# Shaping a minibinder against a plant Vam6/Vps39-like protein

An exposed phenylalanine near the end of the target chain was the landmark of this site, with side chains from a loop, a helix and a strand of the binder gathered around it. The target was the Vam6/Vps39-like protein of flowering plants (Mesangiospermae), possibly just one domain of it, and the binder was a 78-residue miniprotein. Every structure and every shift in binding described here came from computation, not experiment.

Target sequence: MEISNLLLSLSETITFHRLPNLELVAVVSKSKGANAYAWDDRRGVLCFGRQKRVGIFRLEGGREFVEVKEFSIPDMVKSIAWCGENICLGIRKEYMILKSTSGVLSEVFPCRVAPPLVVPLPSGELLLGKVLLSFQLSIEFLRC

Starting binder: GLRRRAYVLSAADLRAIVDLLRRFAEQEIDPRRRIRSVRVEVIRDPDGVSADIRFTFEFDDGSEEVVVYRVTATLLDQ

That phenylalanine, F141, lay in a target strand that paired with the binder's fourth strand through backbone hydrogen bonds. The binder's first helix covered a neighbouring hydrophobic surface, including the target's L117, L132 and L137. Each variant was built on the incumbent, the best design up to that point, and compared with it. Swaps always refer to binder positions.

## 1. D77E

Near the end of the binder's fourth strand, D77 rested against the target's R143 and formed a salt bridge with it. With glutamate there, the design was predicted to bind more tightly and became the incumbent. E77 kept the salt bridge, and its extra methylene may have let the charges meet in a more comfortable geometry.

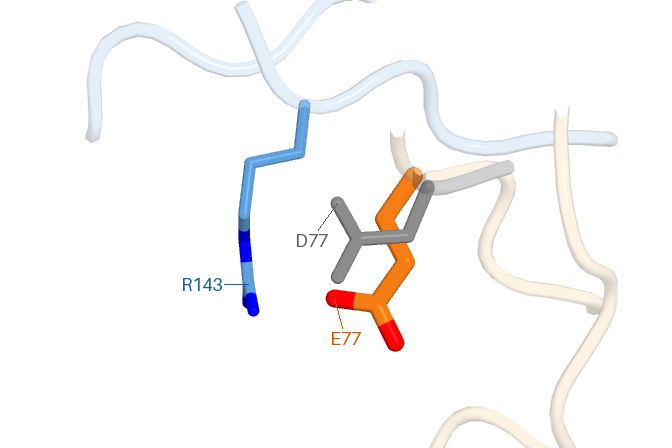
D77E beside the target's R143, with the old side chain in gray, the new one in orange and target residues in blue. Dashes in these pictures mark polar contacts in a single prediction; the description keeps to bonds found in a majority of the models.

## 2. R4H

R4, on the binder's first strand, made a salt bridge with the target's E140 but also sat near the positively charged K130. The modelled interface deteriorated with histidine, and the swap was dropped. No reliable bound arrangement emerged. Histidine is shorter and mostly neutral, so losing the attraction to E140 probably outweighed any relief from K130.

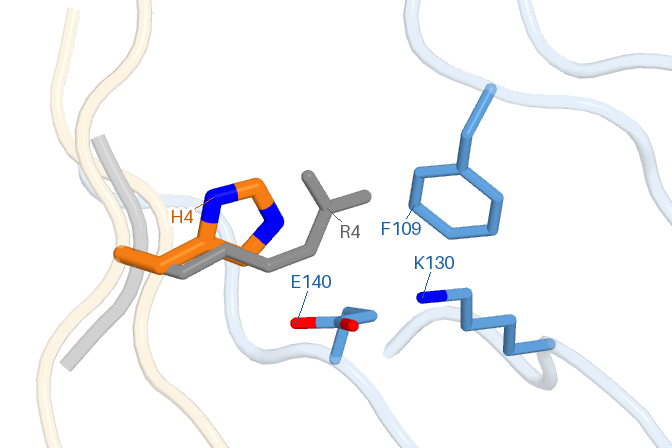
R4H with the target's F109, K130 and E140.

## 3. T74Q

The backbone of the binder's T74 hydrogen-bonded to the target's I139 and F141, within the paired strands. The glutamine variant was predicted to bind much more weakly and was discarded. Its placement on the target was uncertain. Threonine's branched side chain favors a strand conformation, and glutamine may have supported the pairing less well.

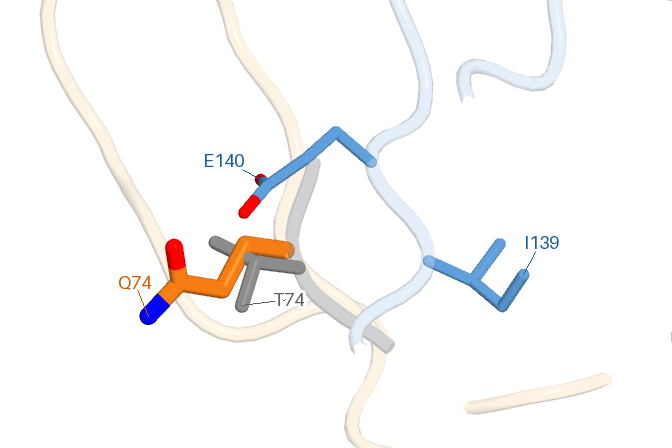
T74Q with the target's I139 and E140.

## 4. L21M

L21 reached from the binder's first helix to the target's L137. Methionine weakened predicted binding, so leucine stayed. The complex could not be modelled with confidence, but a plausible reading is that a longer, more flexible chain fitted this hydrophobic contact less well than a compact, branched one.

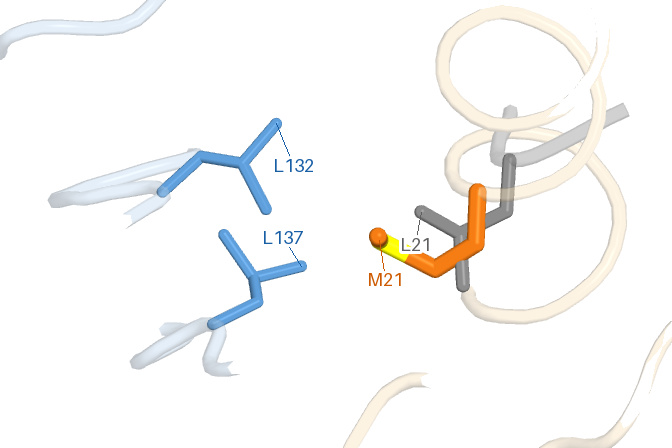
L21M near the target's L132 and L137.

## 5. L20Y

The neighbouring helix residue, L20, lay against the target's L117. When it became tyrosine, the modelled interface deteriorated and the incumbent stood. There was no dependable structure to inspect. A bulky ring with a polar hydroxyl may have been hard to accommodate where two leucines had met.

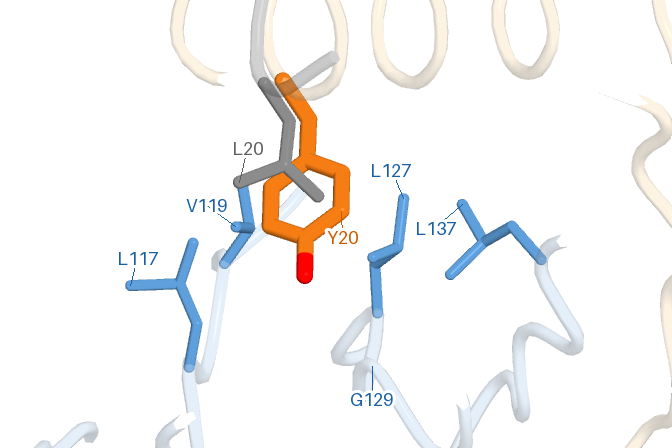
L20Y among the target's L117, V119, L127, G129 and L137.

## 6. Y69L

On the binder's fourth strand, Y69 touched both L132 and the loop residue F135 of the target. The leucine variant was predicted to bind more weakly and was set aside. Its position on the target was unresolved, though leucine preserves hydrophobicity while giving up the broad ring that presumably spanned those residues.

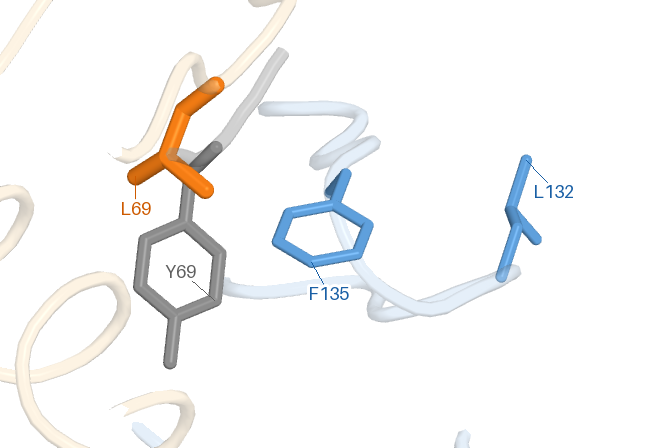
Y69L with the target's L132 and F135.

## 7. L21I

The binder's L21, still in contact with the target's L137, was next swapped for its isomer. Predicted binding was essentially unchanged, and leucine was retained. I21 only grazed L137, while elsewhere the binder's R5 no longer sat near the like-charged R143. Together with the methionine result, this suggested that a compact, branched side chain sufficed here.

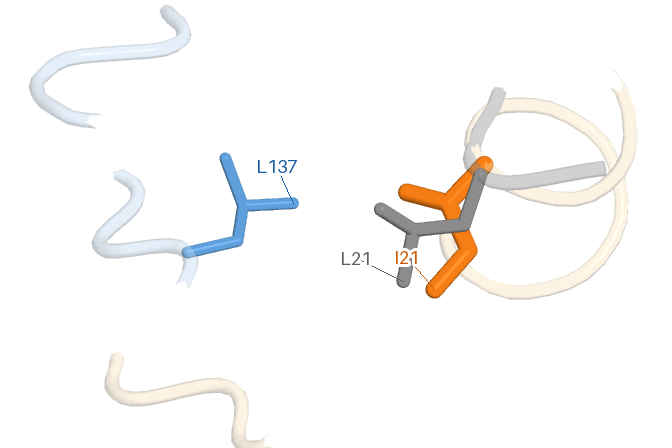
L21I beside the target's L137.

## 8. Y7R

Y7, in a binder loop, leaned on the target's F141 and hydrogen-bonded to E125. With arginine, the design was predicted to bind far more tightly, and it took over as the incumbent.

R7 stayed against F141 and replaced the hydrogen bond with a salt bridge to E125. The binder's A73 also gained contact with the target's I139. A long, basic side chain seemed well suited to this spot, offering a hydrocarbon stem to the ring and a charge to the acid, even with the target's positive R143 close by.

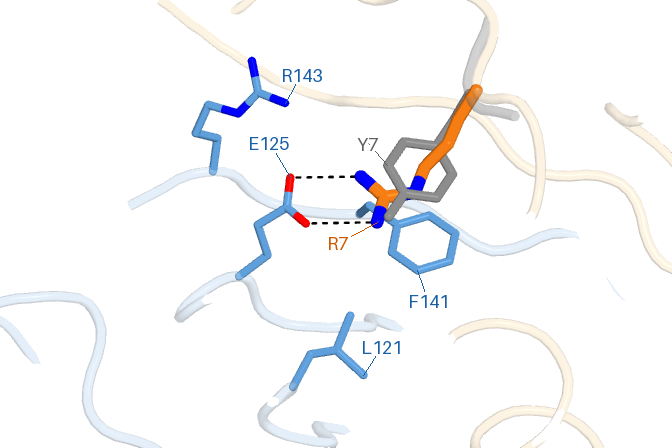
Y7R with the target's L121, E125, F141 and R143.

## 9. V67I

V67, on the binder's fourth strand, touched the target's F135. Enlarging it to isoleucine led to weaker predicted binding, and valine was kept. I67 still met F135, but other contacts shifted: the binder's Y69, for example, traded the target's L132 for L137. The extra methyl group may have nudged the interface, although the mixed gains and losses gave no clear explanation.

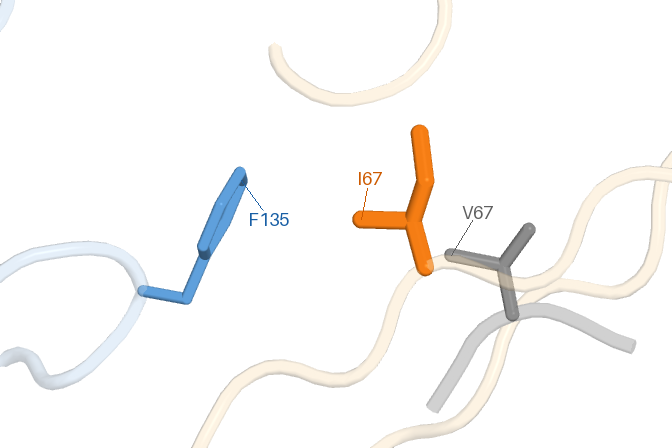
V67I beside the target's F135.

## 10. Y69I

This variant put isoleucine in place of the binder's Y69, whose ring bridged the target's L132 and F135. The modelled interface deteriorated, leaving the incumbent in place. I69 reached F135 but not L132. As with leucine, a smaller aliphatic side chain apparently could not cover the same surface as the ring.

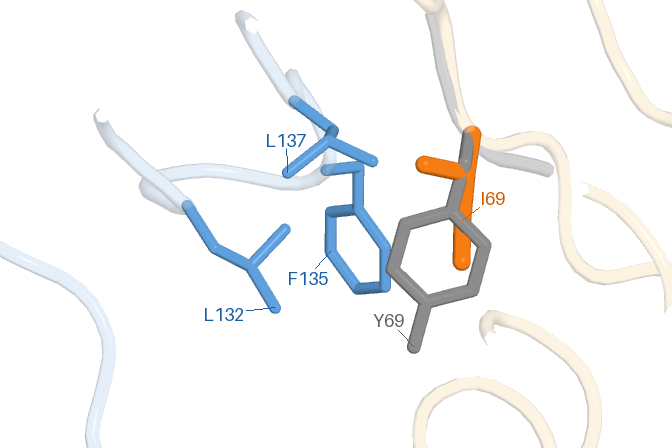
Y69I with the target's L132, F135 and L137.

## 11. L76F

The binder's L76 nestled among the target's F109, E140 and L142, while its backbone bonded to F141 and R143. Phenylalanine was predicted to bind much more weakly and was rejected. F76 preserved the backbone bonds and the L142 contact, but touched V108 instead of F109 and E140. The ring was probably the wrong shape for the recess that leucine had filled.

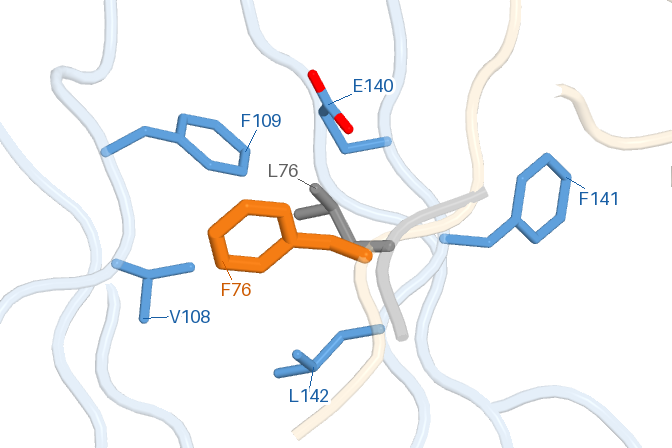
L76F among the target's V108, F109, E140, F141 and L142.

## 12. E28R

E28, on the binder's first helix, lay against the target's F135. Reversing its charge with arginine made the modelled interface deteriorate, so glutamate remained. R28 touched the same ring, and the contacts did not account for the loss.

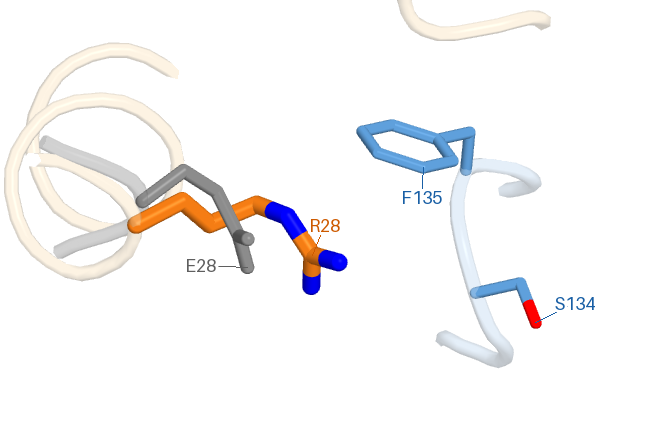
E28R near the target's S134 and F135.

## 13. L2W/R7K

Two binder loop residues changed together. L2 had only brushed the target's V108 and L142, while R7 paired with E125 and lay against F141, close to R143. The double variant was predicted to bind more tightly, and both swaps passed into the new incumbent.

W2 settled against V108 and L142. K7 preserved the E125 salt bridge and the F141 contact without crowding R143, although the binder's D13 now sat near the like-charged E125. Fuller hydrophobic coverage, reduced repulsion or both could have helped; this variant could not separate them.

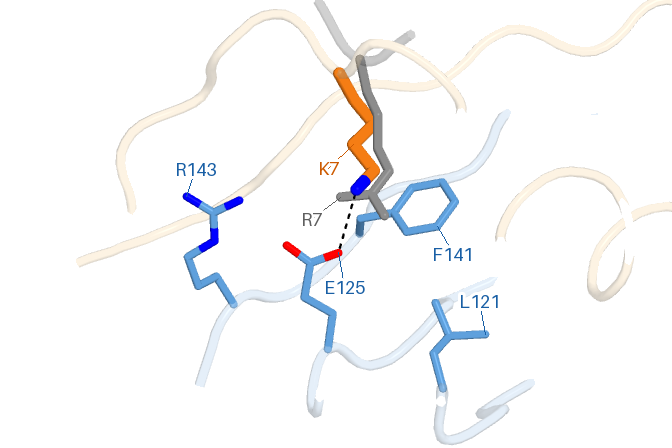
The R7K swap with the target's L121, E125, F141 and R143.

## 14. T74H

In this incumbent, the binder's T74 hydrogen-bonded to the target's E140 in addition to its backbone pairing with I139 and F141. The modelled interface deteriorated sharply with histidine, and the swap went no further.

H74 kept the pairing, lay against E140 and hydrogen-bonded to both S138 and E140. Elsewhere, however, the binder's K7 lost its salt bridge to E125. Extra local contacts were therefore no guarantee of a gain. Like glutamine, histidine is larger than threonine and lacks its branching next to the backbone, and may have disturbed how the strand sat.

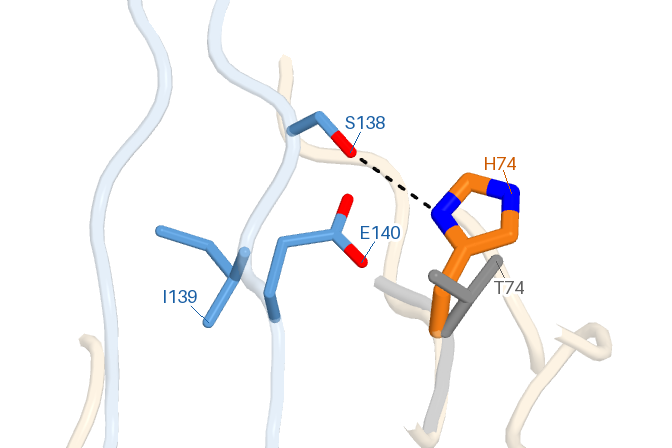
T74H with the target's S138, I139 and E140.

## 15. K7R/Y69W

The binder's K7, which contacted the target's E125 and F141, returned to arginine, and Y69, over L132 and F135, became tryptophan. Predicted binding hardly moved, and neither swap was adopted.

R7 kept both partners and again approached R143. W69 held L132 and F135 and extended to Q136. Unless the swaps offset each other, position 69 tolerated another aromatic ring, in contrast to leucine and isoleucine.

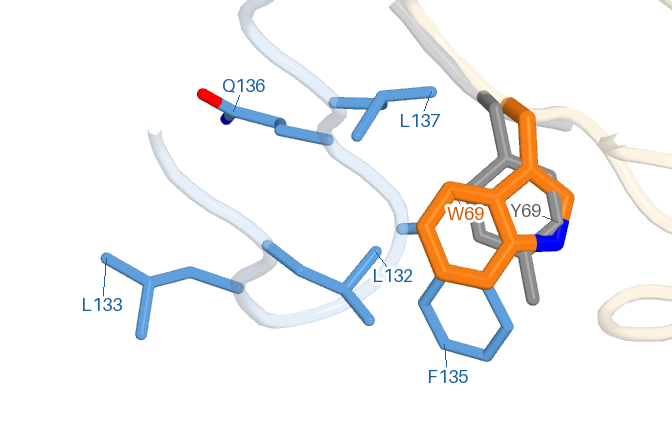
The Y69W swap with the target's L132, L133, F135, Q136 and L137.

## 16. K7R/I43T

Here K7R, at the binder position facing the target's E125 and F141, was combined with a swap on the second strand, where I43 had no lasting target contact. The modelled interface was about as good as before, and the incumbent was kept.

T43 also stayed clear of the target, and R7 made its familiar contacts. Lysine and arginine thus looked roughly interchangeable, hinting that W2 had supplied the gain in variant 13, though it was never tested alone.

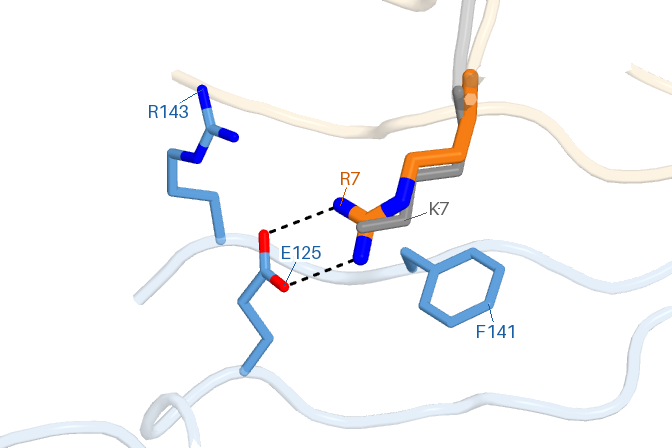
The K7R swap with the target's E125, F141 and R143.

## 17. R33K

R33 sat in a binder loop with no persistent contact to the target. Lysine left predicted binding about the same and was not carried forward. K33 did not engage the target either, consistent with a charge-preserving change away from the interface mattering little.

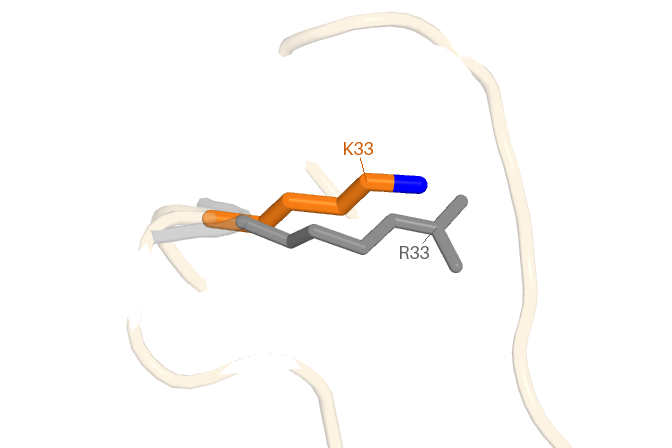
R33K, with no target residue close enough to be drawn.

## 18. L75N

L75, on the binder's fourth strand, lay against the target's F141 and R143. The asparagine variant was predicted to bind more weakly, so leucine was preserved. N75 made only glancing contact with E125, E140 and F141, and the binder's E77 lost its salt bridge to R143. Leucine had probably both covered the phenylalanine and steadied the arginine, jobs poorly suited to a short polar side chain.

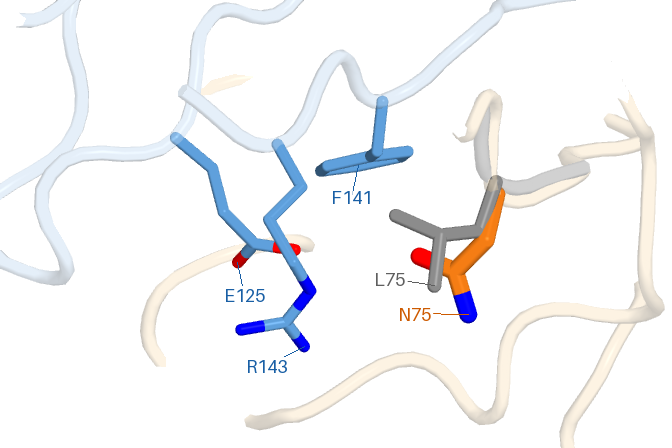
L75N with the target's E125, F141 and R143.

## 19. L76P/E77D

The binder's L76 touched the target's F109, E140 and L142 and made backbone bonds to F141 and R143, while E77 formed a salt bridge with R143. With proline and aspartate in their places, predicted binding was far weaker and the pair was discarded.

No trustworthy complex was obtained. Proline lacks the backbone NH used in strand pairing, making it a likely culprit, but E77D also undid the gain of variant 1, so the loss could not be assigned to one swap.

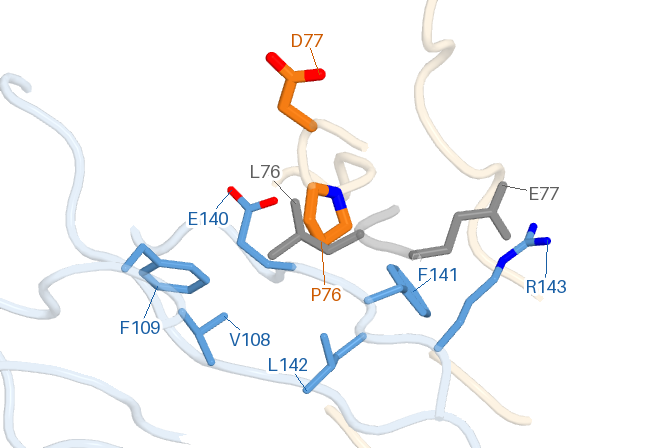
L76P/E77D with the target's V108, F109, E140, F141, L142 and R143.

## The resulting design

The best design overall was variant 13, which differed from the start by L2W/Y7K/D77E. It was predicted to bind far more tightly than the starting binder, and its interface was modelled with confidence.

Final binder: GWRRRAKVLSAADLRAIVDLLRRFAEQEIDPRRRIRSVRVEVIRDPDGVSADIRFTFEFDDGSEEVVVYRVTATLLEQ

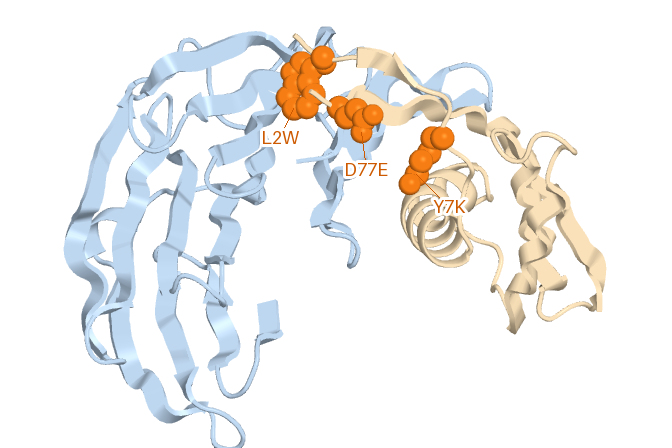
The final complex, with the target in pale blue, the binder in pale orange and side chains that differ from the start as orange spheres.

## What this target wants from a binder

The predictions favored an intact strand pairing between binder positions 70 to 76 and the target stretch from F135 to R143. Along that binder strand, they preferred threonine at 74, leucine at 75 against F141, and leucine at 76 among F109, E140 and L142. The largest losses came with glutamine or histidine at 74, phenylalanine at 76, and the variant that included proline at 76.

Around this core, the models favored charges that complemented the target: lysine or arginine at binder position 7 for E125, arginine at 4 for E140, and glutamate at 77 for R143. Tryptophan at 2, covering V108 and L142, probably helped as well.

On the hydrophobic surface, shape appeared to matter as much as greasiness. The predictions favored an aromatic ring at binder position 69 across the target's L132 and F135, valine at 67, leucine at 20, and leucine or isoleucine at 21. They argued against extra bulk at 20 or 67, methionine at 21, arginine in place of glutamate at 28, an aliphatic residue at 69, and a short polar residue at 75.